# Nanobody replacements against a DUF1667 domain-containing protein

The target is a bacterial DUF1667 domain-containing protein.

Target sequence: MKILTCIVCPVGCKIKIDEDGNIQGARCDRGVGFVKRELLSSERILTTTVKIEGGIVRVIPVKSSRPVSKNKLRDIVKRISNISVPAPINRGDVVYEDNDVKLVATRSVPEREDV

Starting nanobody, numbered sequentially along the chain: EVQLQASGGGLVQAGGSLRLSCAASGRTKRIYAMAWFRQAPGKEREFVTAILWIDDETSYTDSVKGRFTISRDNAKNTVYLEMNSLKPEDTAVYYCATNVVVRPGGGTSESEYDYWGQGTQVTVSS

In silico complex, binder last:
């Protein structure tokens, strides 16, 4: 069972999709169209954080360079949860890459000057 | 962006020792790991050893464990390879390599490394 919030209009309908693909809770034809487009989309941009060592902050926000498969997102996040990258990092730097994803920094993190 | 200079190679008799150096210059603060690979004549380049910059964790290929030691100089962005009890089979061009992008794996694949030095020749005579 999947539940989606329709974003087509201000009503914000909750639309349920069962295991057979039946759609329930749509209140307009545009909501049905929205759900069908979402079911066809198998990819989205991953946004998350990565640990950073020696920076002025402890994590750096990153995004995937391309949309990634929705069914791989949890595994990708799990893989990167234990890695750490050294500061400094500039916005736009690639910090991590595997067969599924290339992660790019969305902000700069300067090196901390003390030990 | 990172330039690597390997040095310290030479000719040595079996059972002897050598120390290789790899100095990094350029944008070295982003270095994640440094590694040594070697290529014997007529063979594919193979992993020898690596060290992680963050925690100095090391790894070694089985044929060099106990004989080779990797270390680094915190101040100079230089790694060293101490090679002891050298064998004729250790004869090769030794290359240092580094990466700034984290990639999964054990650090043993050439594809994990972004920048490569020119290599230094080690020859072990019997």
């Amino acid at each position: 069972m999947k539940i989606l919030t329709c974003i087509v209009c201000p009503v914000g309908c909750k639309i349920k999709i069962d295991e057979d693909g039946n759609i329930q809770g749509a209140r307009c034809d545009r909501g049905v169209g929205f759900v069908k487009r979402e079911l066809l989309s198998s990819e989205r941009i991953l946004t998350t954080t990565v640990k950073i060592e020696g920076g002025i902050v402890r994590v750096i926000p990153v995004k995937s360079s391309r949309p990634v498969s929705k069914n791989k997102l949890r595994d990708i996040v799990k893989r990167i949860s234990n890695i750490s990258v050294p500061a400094p990092i500039n916005r736009g730097d690639v910090v991590y890459e595997d067969n599924d994803v290339k992660l790019v920094a969305t902000r700069s993190v300067p090196e901390r000057e003390d030990v | 962006e990172v330039q690597l200079q390997a040095s310290g190679g030479g000719l040595v008799q079996a059972g002897g020792s050598l120390r290789l150096s790899c100095a990094a210059s350029g944008r070295t603060k982003r270095i994640y790991a440094m590694a040594w690979f070697r290529q014997a004549p007529g063979k594919e380049r193979e992993f020898v050893t690596a060290i992680l910059w963050i925690d100095d964790e090391t790894s070694y290929t089985d044929s060099v464990k106990g004989r080779f030691t990797i270390s680094r100089d915190n101040a100079k962005n230089t790694v060293y390879l101490e090679m002891n009890s050298l064998k004729p089979e250790d004869t090769a061009v030794y290359y240092c390599a580094t990466n700034v992008v984290v990639r999964p794996g054990g650090g043993t694949s050439e594809s994990e490394y972004d920048y490569w030095g020119q290599g230094t020749q080690v020859t072990v005579s019997s």

All structures here are modeled, and every effect on binding is a prediction rather than a measurement.

## 1. R27S/I54M/V102M

R27S/I54M/V102M, one replacement in each CDR, is predicted to weaken binding greatly, so the starting nanobody remains the reference. In that design, binder R27 forms a salt bridge with target D93, and binder I54 rests against target E53, S84 and V85. Binder V102 contacts target I83 and Y96 while its backbone hydrogen-bonds to those of target V95 and E97. The variant cannot be placed reliably on the target, and no single replacement can be blamed.

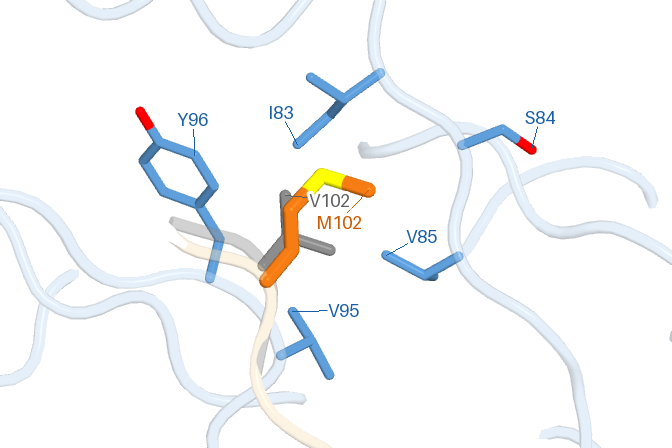
V102M near target I83, S84, V85, V95 and Y96, with the old side chain gray, the new one orange and target residues blue. Throughout, dashed lines are the polar contacts of just the one model drawn; only those that persist from model to model count as bonds in the text.

## 2. V102R/R103H/P104L

With V102R/R103H/P104L in CDR3, the nanobody ranks far lower. In the reference, the backbone pairing at binder V102 is followed by a salt bridge from R103 to target E97 and by P104 lying against target Y96 and D98. No dependable binding mode emerges for the variant. Adding charge at a nonpolar contact, removing the arginine and losing proline's rigidity could each contribute.

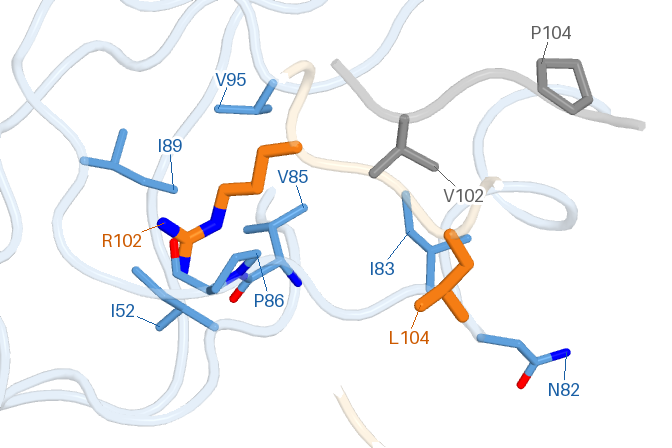
V102R and P104L superimposed on the reference pose, with target residues including I83, V85 and V95.

## 3. V100L

V100L in CDR3 leaves predicted binding about the same and is not carried forward. Valine and leucine both only graze target V94, so the longer side chain apparently finds little extra surface to cover. Binder R30 loses its packing against target D93, without an evident net cost.

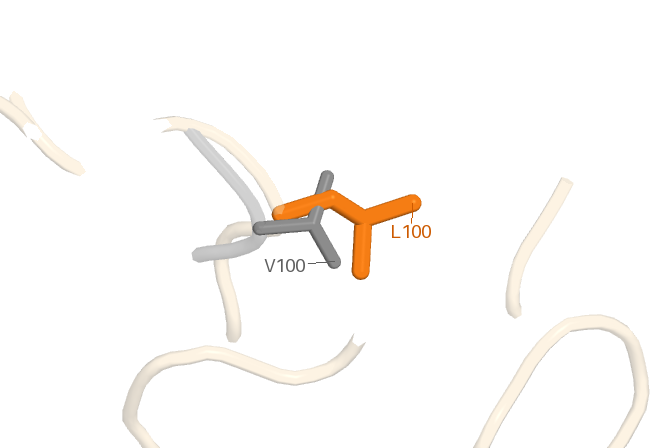
V100L, with no target residue near enough to show.

## 4. V101A

V101A is predicted to destabilize the complex severely. In the reference, this CDR3 valine sits against target V94, Y96 and E97, whereas the alanine variant has no well-defined position on the target. Because only two methyl groups are removed, the result suggests that the nonpolar bulk of binder V101 is important for seating the loop on the target strand.

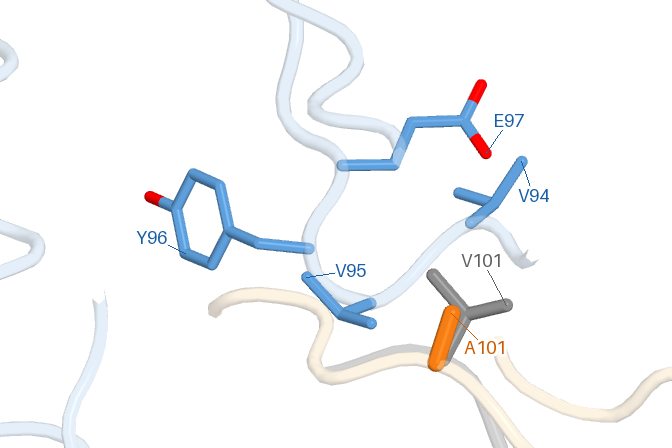
V101A beside target V94, V95, Y96 and E97.

## 5. K29F

The CDR1 replacement K29F gives a poorer predicted binder. The lysine lies along target P88 and E111 and forms a salt bridge with the glutamate. Phenylalanine could in principle cover a proline, but it cannot pair with a carboxylate. The missing charge is a plausible cause, although the variant's placement is too uncertain to reveal its contacts.

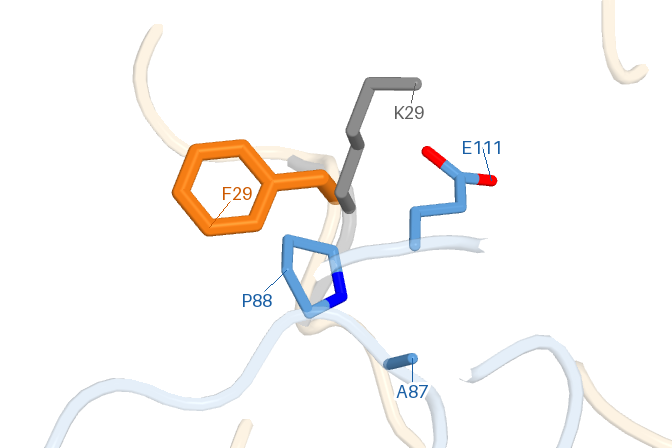
K29F beside target A87, P88 and E111.

## 6. V102E

V102E ranks far below the reference. The binder's valine contacts target I83 and Y96 just where CDR3 pairs with the target backbone, and the glutamate variant yields no trustworthy pose. A carboxylate is costly to remove from water, and glutamate favors strand geometry less than valine does, so either property may disturb this pairing.

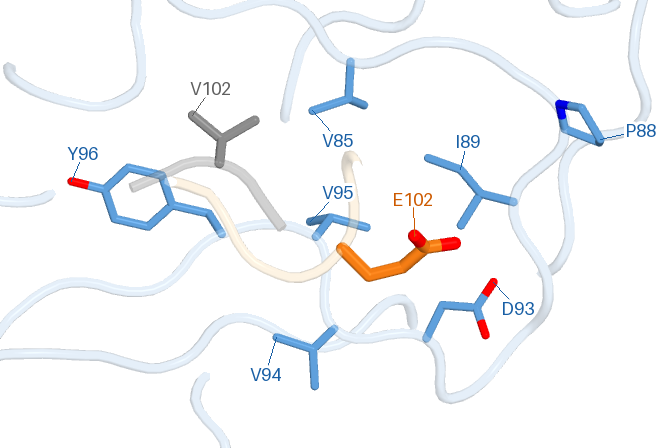
V102E superimposed on the reference pose, with target residues including V85, V94, V95 and Y96.

## 7. D56G

D56G in CDR2 is predicted to strengthen binding, and the variant becomes the reference. Neither aspartate nor glycine touches the target consistently, so contacts do not explain the gain. Glycine may let the loop adopt a more favorable shape, or removing a negative charge may ease the approach to a site that includes target E53, D93, E97, D98 and E111.

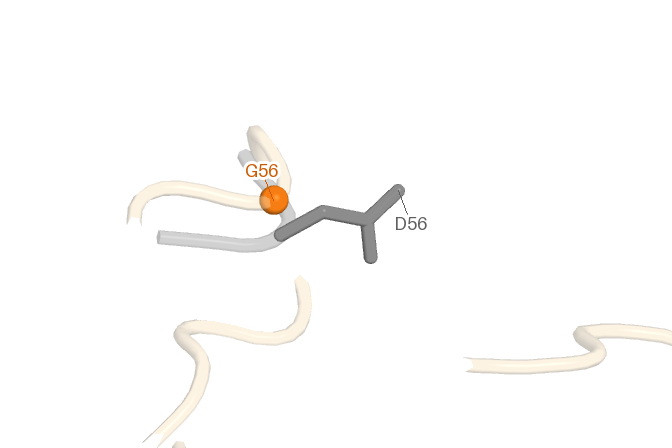
D56G, with no target residue in the immediate vicinity.

## 8. T108S

T108S in CDR3 ranks lower than the D56G reference and is dropped. Binder position 108 makes no persistent contact with the target with either side chain. The threonine methyl group might help shape the long loop, but the interface itself offers no explanation.

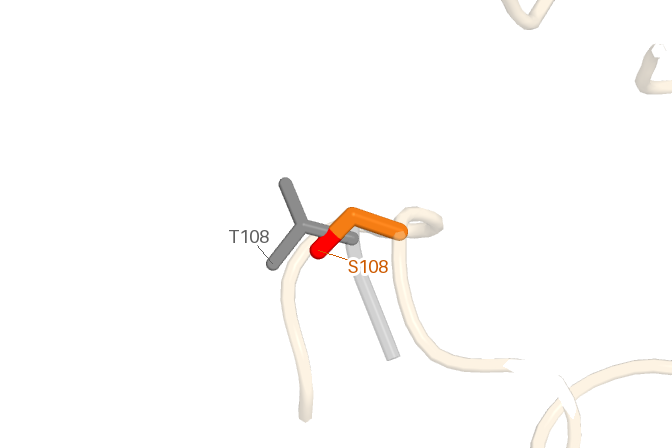
T108S, with no target residue close enough to appear.

## 9. D55T

Adding D55T in CDR2 produces a better predicted binder, and the reference now carries D55T/D56G. Like its neighbor, binder residue 55 has no lasting target contact before or after replacement. A second gain from removing an aspartate is consistent with less long-range repulsion from the acidic site, although a change in loop conformation could also account for it.

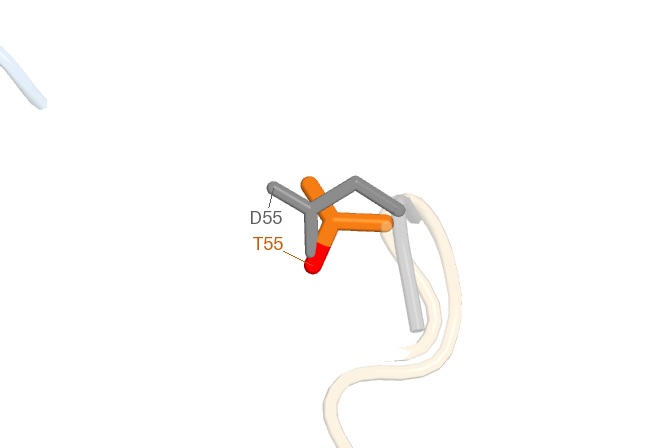
D55T, with no target residue near enough to draw.

## 10. Y32F

Y32F in CDR1 is predicted to weaken binding. The tyrosine brushes target S84 and P86, while phenylalanine keeps only the light contact with S84. Elsewhere, binder V101 no longer packs against target E97. The tyrosine hydroxyl may therefore help position the binding loops despite its marginal place at the interface.

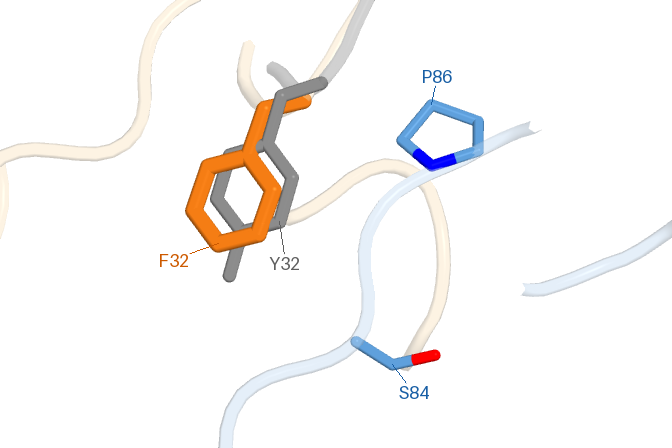
Y32F beside target S84 and P86.

## 11. I54K

I54K in CDR2 ranks about level with the reference and is not retained. The isoleucine at this stage contacts target E53, V85 and P86. Lysine keeps the E53 and P86 contacts, gives up V85 and forms a salt bridge with target E111. The new ion pair may simply offset the lost nonpolar packing.

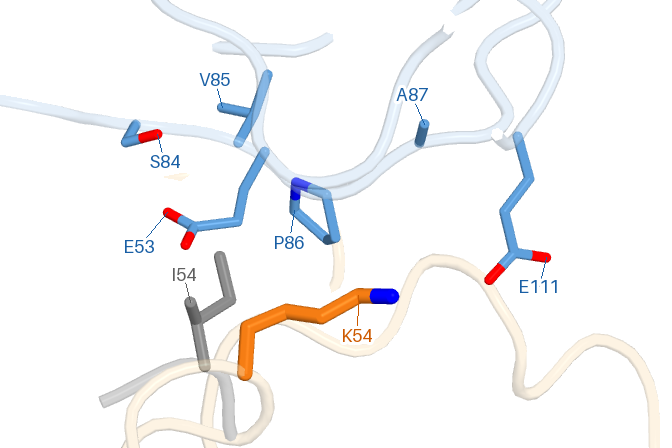
I54K among target E53, S84, V85, P86, A87 and E111.

## 12. K29S/I54F/V102Y

K29S/I54F/V102Y makes the nanobody a far poorer predicted binder. Serine cannot reproduce the salt bridge from binder K29 to target E111. Aromatic rings also replace binder I54, which meets target E53, V85 and P86, and binder V102, which meets target I83 and Y96. Crowding beside the paired backbones is plausible, but the variant's pose is unresolved and the three effects cannot be separated.

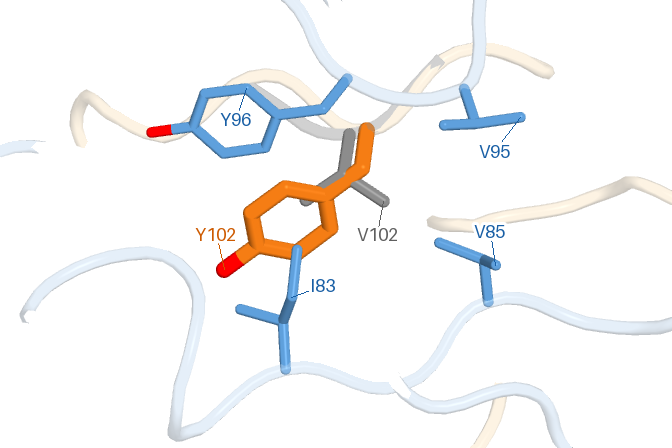
V102Y beside target I83, V85, V95 and Y96.

## 13. R103T

The CDR3 replacement R103T is predicted to destabilize the complex strongly. The arginine both packs against target E97 and forms a salt bridge with it, while the threonine variant settles into no reliable arrangement. Threonine is short and neutral, so reach and positive charge probably matter here. That reading also fits round 2, where R103H accompanies other replacements.

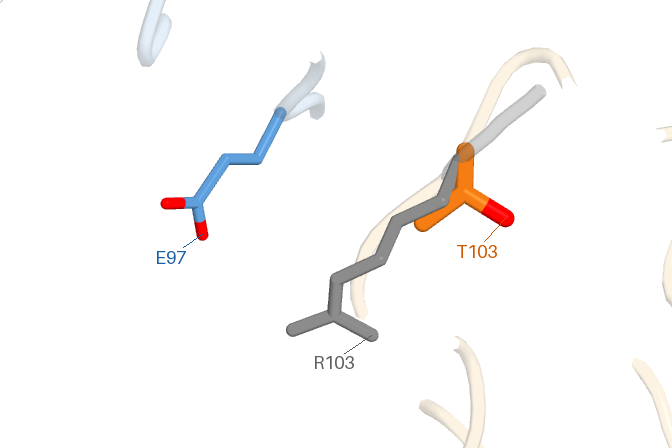
R103T beside target E97.

## 14. I54M

Predicted binding is essentially unchanged by I54M, and the reference keeps isoleucine. Methionine maintains contact with target E53 and P86 but not V85. Together with I54K, this suggests that the position accepts long, flexible side chains and that the V85 contact is dispensable even without a compensating salt bridge. It also makes I54M an unlikely sole cause of the loss in round 1.

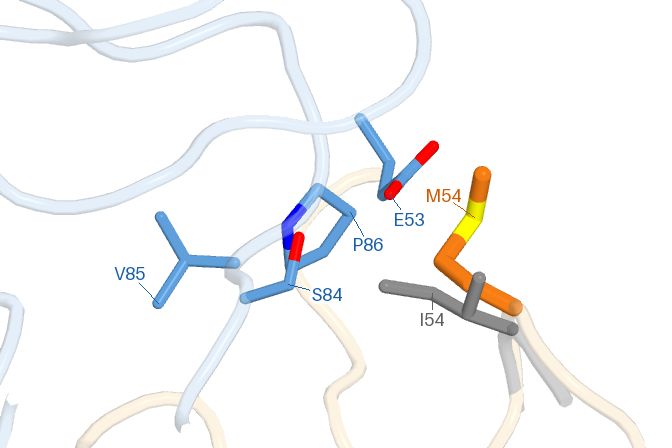
I54M beside target E53, S84, V85 and P86.

## 15. M34S/N99T/V100L

M34S/N99T/V100L is predicted to stabilize the complex, and all three replacements enter the reference. Binder positions 34 in CDR1 and 99 in CDR3 have no consistent target contact in either design, while position 100 trades a glancing contact with target V95 for one with V94. Binder R27 regains the salt bridge to target D93, present at the start but absent from the preceding reference. An indirect adjustment of the loops seems likely. V100L alone is neutral on the earlier background of round 3, and the gain cannot be assigned to any one replacement.

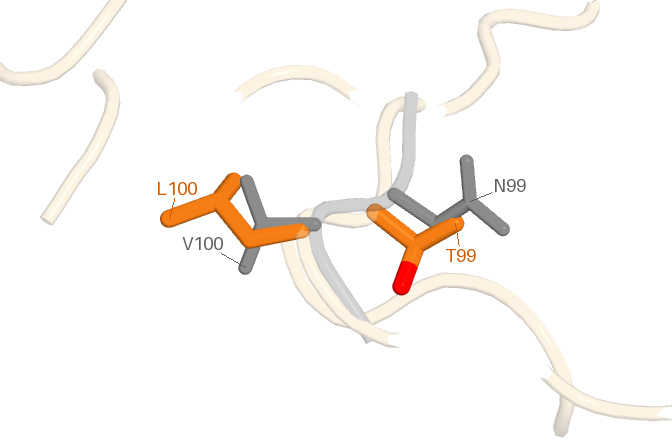
V100L and N99T, with no target residue close enough to show.

## 16. L100S/V101M/V102W

L100S/V101M/V102W in CDR3 ranks far lower and is discarded. In the reference, binder L100 only skims target V94, but binder V101 fits against target V94, Y96 and E97, and binder V102 meets target I83 and Y96. The variant has no convincing pose. Methionine and tryptophan may be too large to let the backbones pair, although their effects are not isolated from each other or from the serine's.

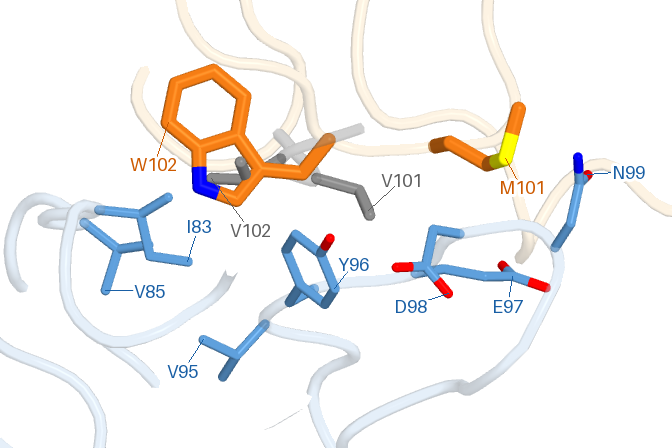
V102W and V101M near target I83, V85, V95, Y96, E97 and D98.

## Final design and interface preferences

The best design is the reference from round 15, which carries M34S/D55T/D56G/N99T/V100L and ranks far higher than the starting nanobody.

Final sequence: EVQLQASGGGLVQAGGSLRLSCAASGRTKRIYASAWFRQAPGKEREFVTAILWITGETSYTDSVKGRFTISRDNAKNTVYLEMNSLKPEDTAVYYCATTLVVRPGGGTSESEYDYWGQGTQVTVSS

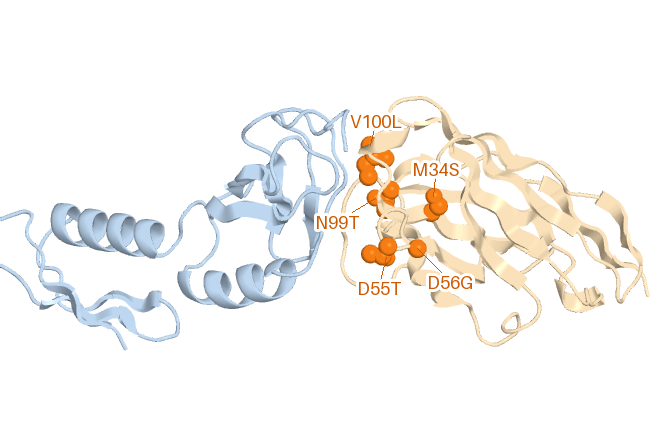
The final complex, with the target pale blue, the binder pale orange and side chains that differ from the start as orange spheres.

The predictions favor an intact binder segment from V101 to P104 along the target strand from V95 to D98. Binder positions 101 and 102 suit compact, branched, nonpolar side chains, with the backbone of 102 hydrogen-bonded to target V95 and E97. Binder position 103 favors a long, positive side chain for target E97. Binder P104 covers target Y96 and D98, although it is never replaced alone.

Around this core, the modeled interface pairs binder K29 with target E111, and binder R27 and R30 with target D93. R30 also hydrogen-bonds to the backbone of target V94. Of these three basic residues, only K29 is tested individually. Binder position 54 is more permissive, accepting isoleucine, methionine or lysine.

The predictions disfavor shrinking binder V101, making position 102 acidic, removing the charge of K29 or R103, and even the conservative Y32F and T108S. Every combination with a larger residue at 102 also ranks far lower. The predicted gains come from positions with little or no target contact, so the favored approach is to preserve the contacting residues and adjust their surroundings, including removal of the CDR2 aspartates at 55 and 56.